Biochemist: The target is the addiction module toxin RelE from Enterobacterales: MGVYLTPEFDAERRRLGITDKILCKTARKVFSGLKGSQLGKFTYKRRMALPKVSERDGARSIIFFNDGEHLYFFYLYAKSSLTKKKGKEIEDAEIDIFCSIASDFIEMDESRIKALLEEKELFEVNCDE

The starting binder is a nanobody: EVQLVESGGGLVQPGGSLRLSCAASGFTFSDNAMSWVRQAPGKGLEWIGRIYPRGLTYYNPSLKSLVTISRDNSKNTLYLQMNSLRAEDTATYYCAKSIDDRPSFEVLPDDFYWGQGTTVTVSS

Computed backbone of the complex, before any changes:
């Protein structure tokens, strides 16, 4: 089972100080069944700790996962960066988009994952250590 | 400055097809993800899809069967192919570039640089 990041997730997590070690700890919790709030098929919202901020007040990650398969960290947002005009943290239409993309990611074979890694449209976190 | 200029709109009959273009300048097009967004008369903005520099593409599932987004990095041009057009596809279509570090799947006017739009009318 691999741990992968989208380019936007990787950029934002680096800006927020979320290390590979933190991502690997989160991945191990997800692999053990602690997936977070399910938004739809293969799609979960999970709290992320920020340095010196509680998980409750920190960041949220949208992850794609099917049991026994790869974990994809898709989208990362700080709770304070949400738009005020929506009234919800995540709108129903956004959930539909996330679930459609999640199905595409879960259905990728290894050759497609390798191509995305080579093109730097996906990144891998090494959690073997 | 970022400049985005859409073209290719016009009147088309139901069931027809149309290809829109967006000429981009003022930034390194080949390094940036690009989006298409539309606005039907009297309606809000609707995200169509997003394409990454090397061709990874996400679509609004409600439109996925009707549209194909492509890009030609050598020409700094973004394309939207639309097929089997219906009256409800009448809208102004916008090329959009996200401002740095912004959520990419919400369509808020302040989150993007916008083109002027090109109008597509689907009518008999």
């Amino acid at each position: 089972m691999g741990v992968y990041l989208t380019p936007e997730f990787d950029a934002e997590r680096r800006r927020l100080g979320i290390t590979d070690k933190i991502l690997c700890k989160t991945a191990r919790k997800v692999f053990s069944g602690l997936k977070g709030s399910q938004l739809g098929k293969f799609t979960y919202k999970r709290r992320m700790a920020l340095p010196k901020v509680s998980e409750r007040d920190g960041a949220r990650s949208i992850i794609f996962f099917n049991d026994g398969e790869h974990l994809y960290f898709f989208y990362l947002y700080a709770k304070s960066s949400l738009t005020k005009k929506k009234g919800k943290e995540i709108e129903d239409a956004e959930i539909d988009i996330f679930c459609s993309i999640a199905s595409d990611f879960i259905e990728m074979d290894e050759s497609r994952i390798k191509a995305l890694l080579e093109e730097k449209e996906l990144f891998e976190v090494n959690c073997d250590e | 400055e970022v400049q985005l200029v859409e073209s290719g709109g016009g009147l088309v009959q139901p069931g027809g097809s149309l290809r829109l273009s967006c000429a981009a300048s003022g930034f390194t097009f080949s390094d940036n993800a690009m989006s298409w967004v539309r606005q039907a008369p009297g309606k809000g903005l609707e995200w169509i899809g997003r394409i990454y520099p090397r061709g990874l593409t996400y679509y609004n599932p409600s439109l996925k069967s009707l549209v194909t987004i492509s890009r030609d990095n050598s020409k700094n041009t973004l394309y939207l192919q639309m097929n089997s057009l219906r009256a409800e596809d009448t809208a102004t279509y916008y090329c959009a570039k996200s401002i740095d570090d912004r959520p990419s799947f919400e369509v808020l006017p302040d989150d993007f640089y916008w083109g002027q739009g090109t109008t597509v009318t689907v009518s008999s």

Structural biologist: Every structure and binding effect we discuss is computed rather than measured.

Biochemist: Numbering sequentially along each chain, what does p.Pro53Asn/p.Glu106Arg/p.Leu108Asp do to the binder?

Structural biologist: It gives a predicted gain and becomes the baseline. In CDR3, Glu106 sits near the like-charged target Glu94, whereas Arg106 forms a salt bridge with it and hydrogen-bonds to the backbone of target Lys88 and Glu89. Asp108 trades leucine's packing against target Thr83 for a salt bridge to target Lys85. In CDR2, Asn53 makes a backbone hydrogen bond with target Glu121, which proline only grazes. Turning repulsion into attraction plausibly helps, but the three mutations share the credit.

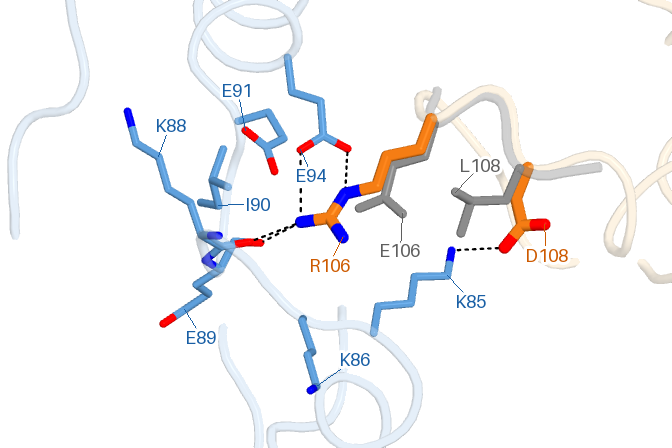
Binder mutations p.Glu106Arg/p.Leu108Asp near target Lys85, Lys88, Glu89 and Glu94, with old side chains gray, new ones orange and target residues blue. Throughout, dashed lines are the polar contacts of just the one model drawn; the discussion ignores those that don't recur across predictions.

Biochemist: What about p.Leu56Phe/p.Tyr58Trp/p.Asp108Gly on that baseline?

Structural biologist: Predicted binding is much weaker. In the baseline, binder Leu56 rests against target Leu116 and Glu121, Tyr58 against target Phe74, Ile101 and Phe105, and Asp108 pairs with target Lys85. The mutant cannot be placed reliably, so its contacts are unknown. Larger rings may crowd CDR2 while glycine gives up a salt bridge.

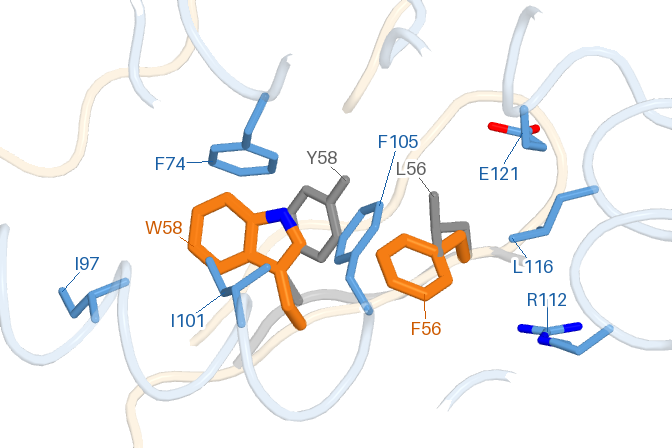
Binder mutations p.Leu56Phe/p.Tyr58Trp with target Phe74, Ile101, Phe105, Leu116 and Glu121.

Biochemist: And p.Phe105Ser in the binder's CDR3?

Structural biologist: That is a large predicted loss. Binder Phe105 nestles against a hydrophobic patch formed by target Phe74, Ile97, Phe98 and Ile101. With serine, no dependable bound arrangement emerges. A small polar side chain presumably cannot cover that greasy surface.

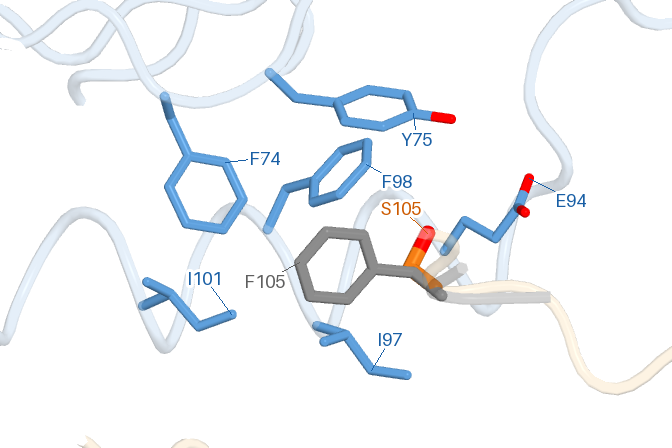
Binder mutation p.Phe105Ser with target Phe74, Ile97, Phe98 and Ile101.

Biochemist: How does p.Phe105Pro fare?

Structural biologist: It too is expected to hurt badly, and the binder's placement is again uncertain. Proline is nonpolar, but it lacks phenylalanine's reach toward the patch and restricts the backbone. Nonpolar character alone seems insufficient here.

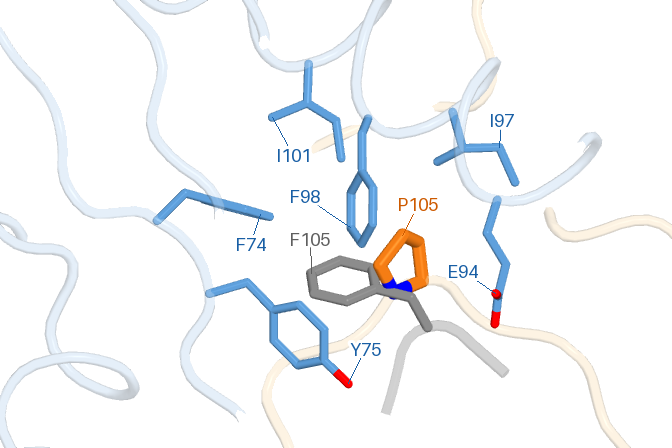
Binder mutation p.Phe105Pro beside target Phe74, Ile97, Phe98 and Ile101.

Biochemist: What happens with p.Tyr58His in CDR2?

Structural biologist: This design is expected to be a weaker binder. Histidine still meets target Ile101 and Phe105 but loses target Phe74. Nearby, binder Tyr52 loses its hydrogen bond to target Glu8, and binder Leu56 lets go of target Glu121. The smaller, more polar ring may fit the patch poorly and unsettle the loop.

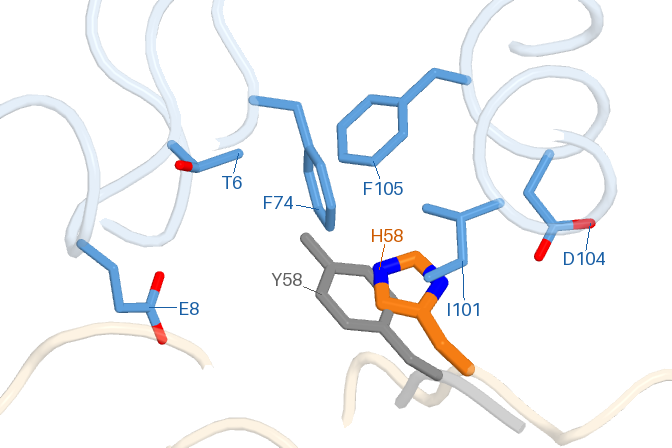
Binder mutation p.Tyr58His with target Phe74, Ile101 and Phe105.

Biochemist: And p.Tyr58Phe?

Structural biologist: Predicted binding is essentially unchanged, and the baseline keeps tyrosine. Both rings lie against target Phe74, Ile101 and Phe105, suggesting that the ring does the work and the hydroxyl adds little.

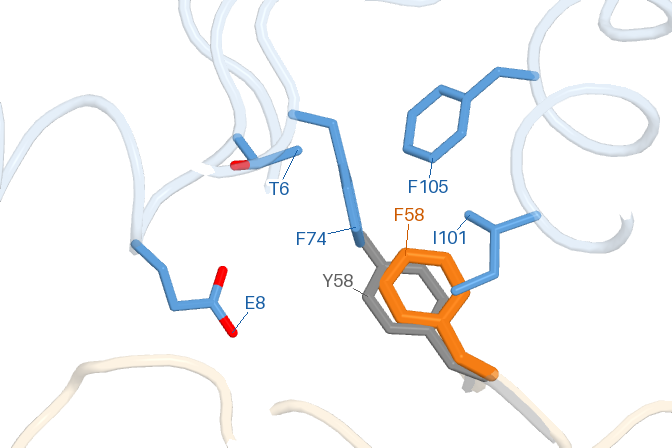
Binder mutation p.Tyr58Phe beside target Phe74, Ile101 and Phe105.

Biochemist: What does p.Leu56Arg do?

Structural biologist: It is expected to hurt. Arginine makes salt bridges with target Glu8 and Glu121, replacing leucine's packing against target Leu116 and Glu121 and its backbone hydrogen bond. Meanwhile, binder Arg50 and Tyr52 lose their polar links to target Glu8, and binder Asn53 loses its bond to target Glu121. The new charge appears to compete for partners that its neighbors already engage.

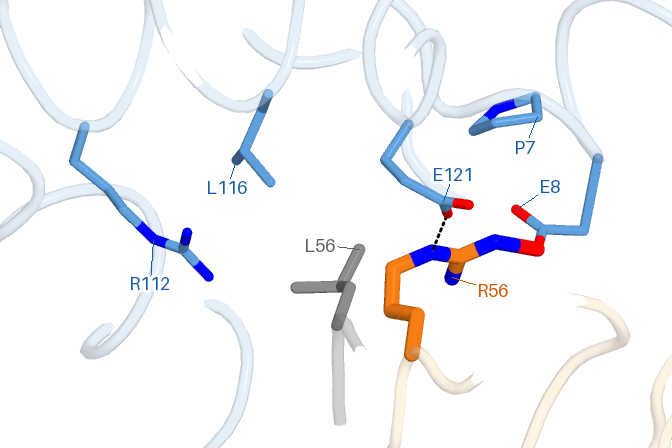
Binder mutation p.Leu56Arg with target Glu8, Leu116 and Glu121.

Biochemist: How about p.Asp101Leu in CDR3?

Structural biologist: The predicted loss is large. Aspartate only brushes target Glu8, while leucine settles against target Ala11 and Glu12. Binder Tyr52 picks up target Pro7, but binder Leu56 loses both its packing and its backbone hydrogen bond with target Glu121. Perhaps the new contacts shift the binder away from a better fit, though they hardly explain the size of the effect.

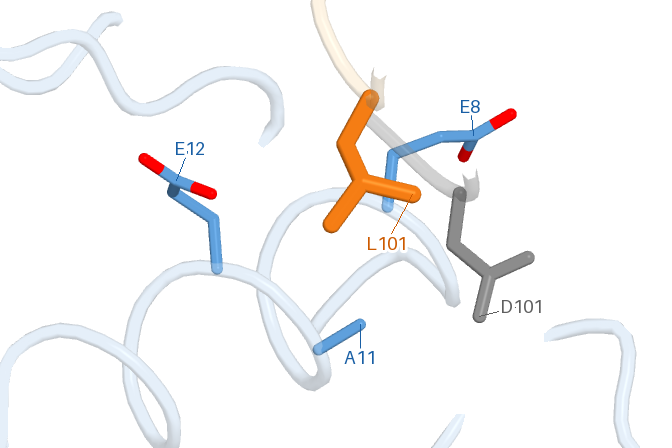
Binder mutation p.Asp101Leu near target Glu8, Ala11 and Glu12, with the old binder superimposed on the new pose.

Biochemist: What comes of p.Arg102Gly/p.Pro103Phe/p.Arg106Phe?

Structural biologist: Predicted binding is weaker. Gly102 removes a positive charge near target Arg15, but gives up packing against target Glu12. Phe103 adds target Phe74 to proline's contacts with target Glu8 and Tyr75. Phe106 lies against target Tyr75 and Glu94, without arginine's salt bridge or hydrogen bonds. Losing those could outweigh the added packing, but this design cannot separate the effects.

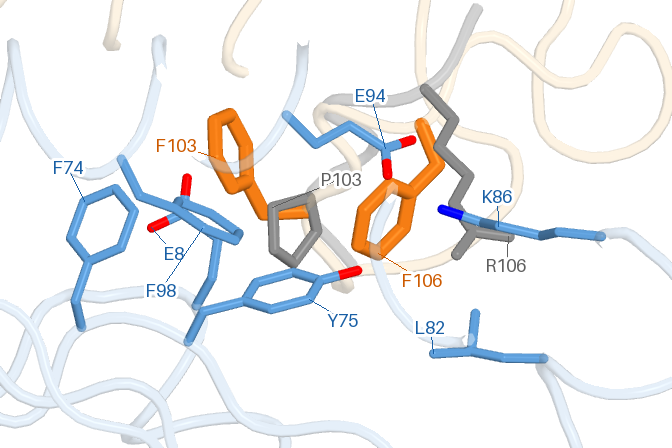
Binder mutations p.Pro103Phe/p.Arg106Phe with target Glu8, Phe74, Tyr75 and Glu94.

Biochemist: And p.Pro103Phe alone?

Structural biologist: That is expected to help, and it joins the baseline. Here the ring contacts target Glu8 and Phe74, where proline meets Glu8 and Tyr75. Reaching the hydrophobic patch probably outweighs the hydrogen bond that binder Arg106 loses to target Lys88. This also points to the mutations at 102, 106 or both as the trouble in the preceding design.

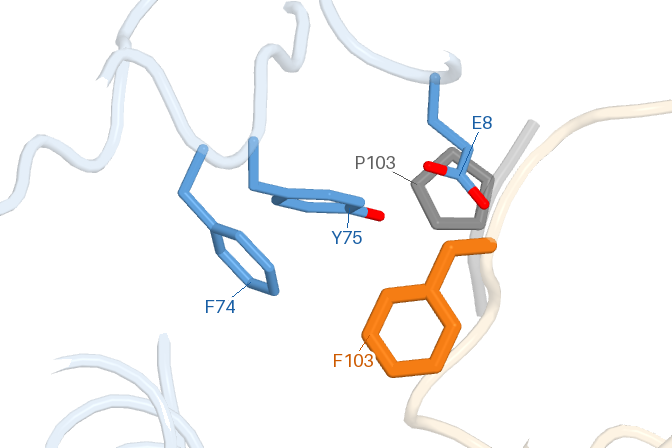
Binder mutation p.Pro103Phe with target Glu8, Phe74 and Tyr75.

Biochemist: From there, what does p.Asn53Asp/p.Asp101Phe/p.Arg106Asn do?

Structural biologist: The design is expected to be a far weaker binder. Asp53 puts a negative charge beside target Glu121 in place of a backbone hydrogen bond. Asn106 touches target Glu91 and Glu94 but lacks arginine's salt bridge and its bond to target Glu89. Phe101 gains packing against target Glu8 and Ala11, while binder Arg102 loses a salt bridge to target Glu12. A poorer charge match to this acidic surface is a likely combined cause.

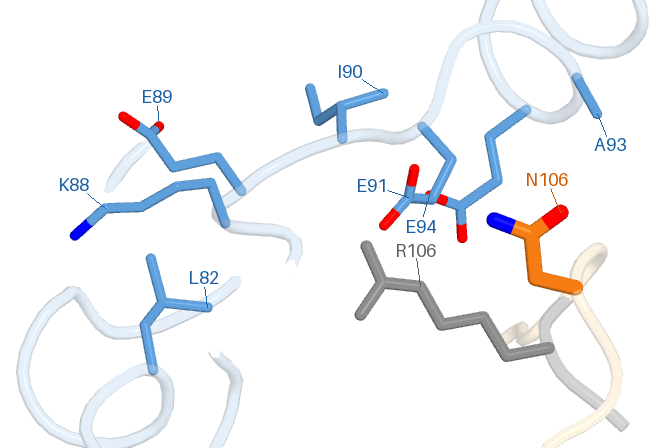
Binder mutation p.Arg106Asn with target Glu89, Glu91 and Glu94.

Biochemist: What about p.Arg54Gly in CDR2?

Structural biologist: There is no appreciable predicted change, so Arg54 stays. Glycine gives up packing against target Glu119 and Glu121, but the backbone hydrogen bond to Glu121 survives and binder Gly55 adds another. The backbone seems to matter more than the side chain here.

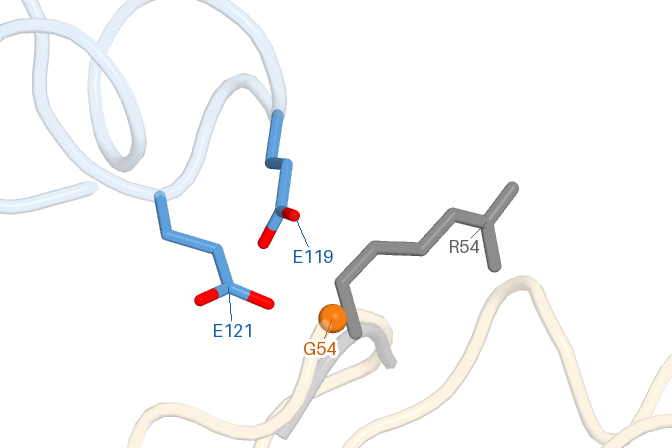
Binder mutation p.Arg54Gly with target Glu119 and Glu121.

Biochemist: And p.Tyr52Leu in the same loop?

Structural biologist: Predicted binding is stronger, and Leu52 enters the baseline. Tyrosine hydrogen-bonds to target Glu8 and leans on Glu8 and Glu121. Leucine keeps target Glu121 and meets target Pro7 instead of Glu8. A compact nonpolar side chain may suit the proline ring well enough to repay the lost hydrogen bond.

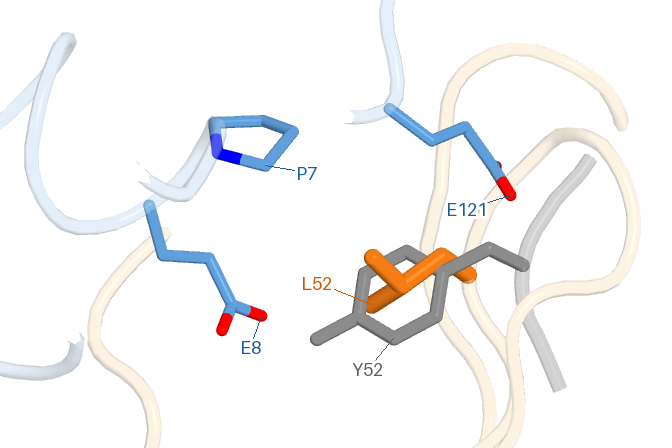
Binder mutation p.Tyr52Leu with target Pro7, Glu8 and Glu121.

Biochemist: How does p.Phe103Arg/p.Phe105Leu/p.Asp111Leu compare?

Structural biologist: It brings a large predicted loss. Arg103 makes a backbone hydrogen bond with target Tyr75 but forfeits the ring's packing against target Glu8, Phe74 and Tyr75. Leu105 retains target Ile97 and Phe98 while losing Phe74, Glu94 and Ile101. Binder position 111 loses only a glancing contact with target Lys85. Thinner coverage of the hydrophobic patch is the likeliest reason, although no mutation is isolated.

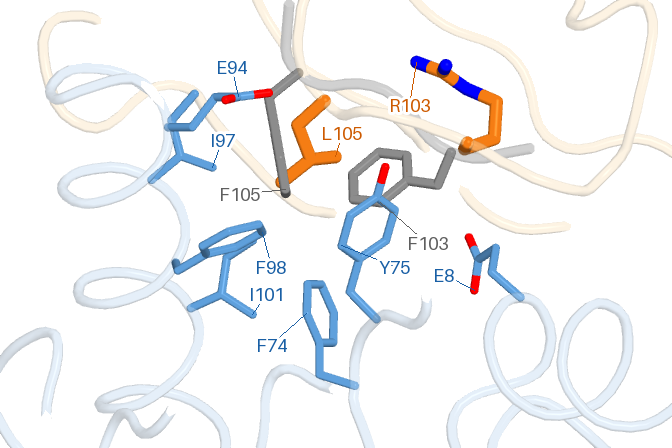
Binder mutations p.Phe103Arg/p.Phe105Leu with target Phe74, Tyr75, Ile97, Phe98 and Ile101.

Biochemist: What does p.Tyr58Met do?

Structural biologist: It is expected to hurt greatly. Methionine reaches target Phe74 and Ile101 but misses target Phe105. Taken with histidine and phenylalanine, this suggests that spanning the patch takes a six-membered aromatic ring.

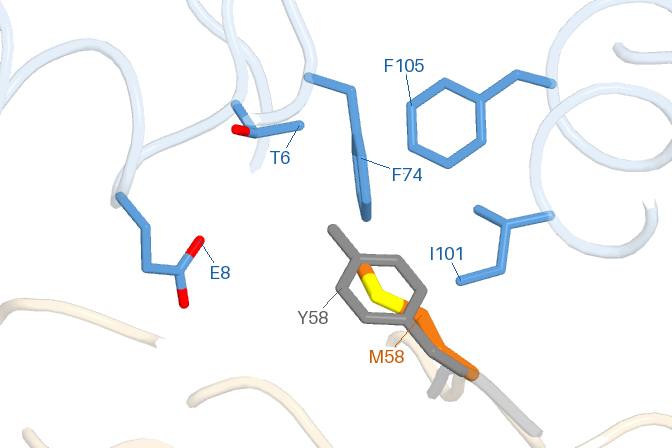
Binder mutation p.Tyr58Met with target Phe74, Ile101 and Phe105.

Biochemist: And p.Arg102Leu/p.Arg106Tyr/p.Phe112Tyr?

Structural biologist: Predicted binding is far weaker. Tyr106 packs and makes a backbone hydrogen bond with target Glu94, but the salt bridge and the bonds to target Lys88 and Glu89 disappear. Leu102 merely skims target Glu12, where the baseline's arginine has no lasting contact, and binder position 112 has none either way. Suspicion falls on losing Arg106, though that never happens on its own in these designs.

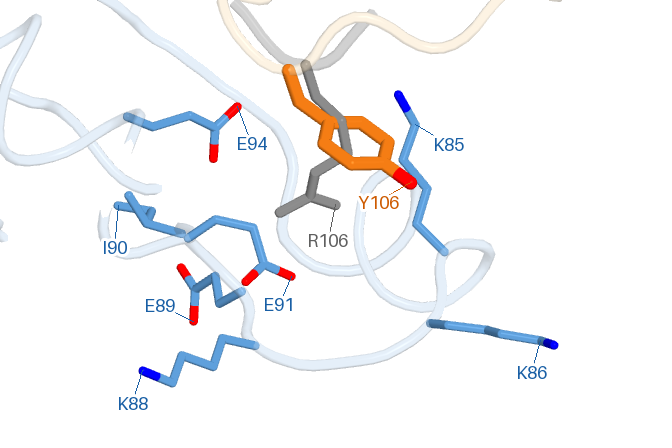
Binder mutation p.Arg106Tyr with target Lys88, Glu89 and Glu94.

Biochemist: Which design is best overall?

Structural biologist: The one carrying p.Tyr52Leu/p.Pro53Asn/p.Pro103Phe/p.Glu106Arg/p.Leu108Asp. It is expected to be a much stronger binder than the start, and its interface is modelled with confidence. Its sequence is: EVQLVESGGGLVQPGGSLRLSCAASGFTFSDNAMSWVRQAPGKGLEWIGRILNRGLTYYNPSLKSLVTISRDNSKNTLYLQMNSLRAEDTATYYCAKSIDDRFSFRVDPDDFYWGQGTTVTVSS

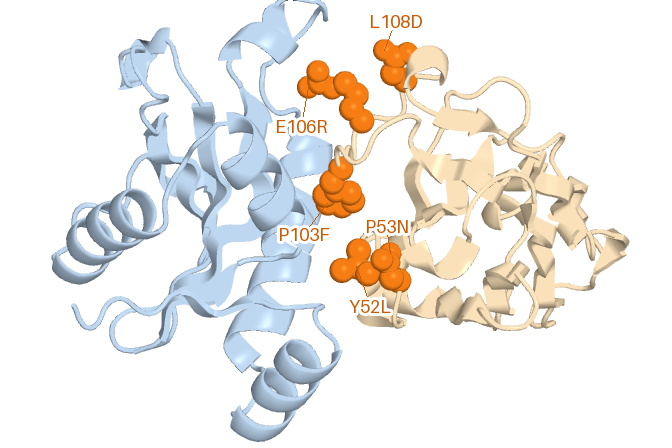
The whole final complex, with the target pale blue, the binder pale orange and side chains that differ from the start as orange spheres.

Biochemist: So what does this target want from a binder?

Structural biologist: The predictions favor aromatic cover for the hydrophobic patch around target Phe74 and Ile101: tyrosine or phenylalanine at binder position 58, and phenylalanine at 103 and 105. In the binder's framework, Trp47 and Pro61 meet target Ile97, and Lys64 pairs with target Asp104, though none is varied.

Around that patch, they favor binder Arg106 facing target Glu94, leucines at 52 and 56 against target Pro7 and Leu116, and a CDR2 that keeps its backbone bonds to target Glu121 and Arg50's salt bridge to target Glu8. Binder position 54 tolerates glycine.

They argue against small or nonaromatic replacements for those rings, acidic side chains facing target Glu94 or Glu121, and bulky hydrophobic residues at binder position 101. Even a new salt bridge, as with Arg56, is disfavored when it displaces the contacts around it.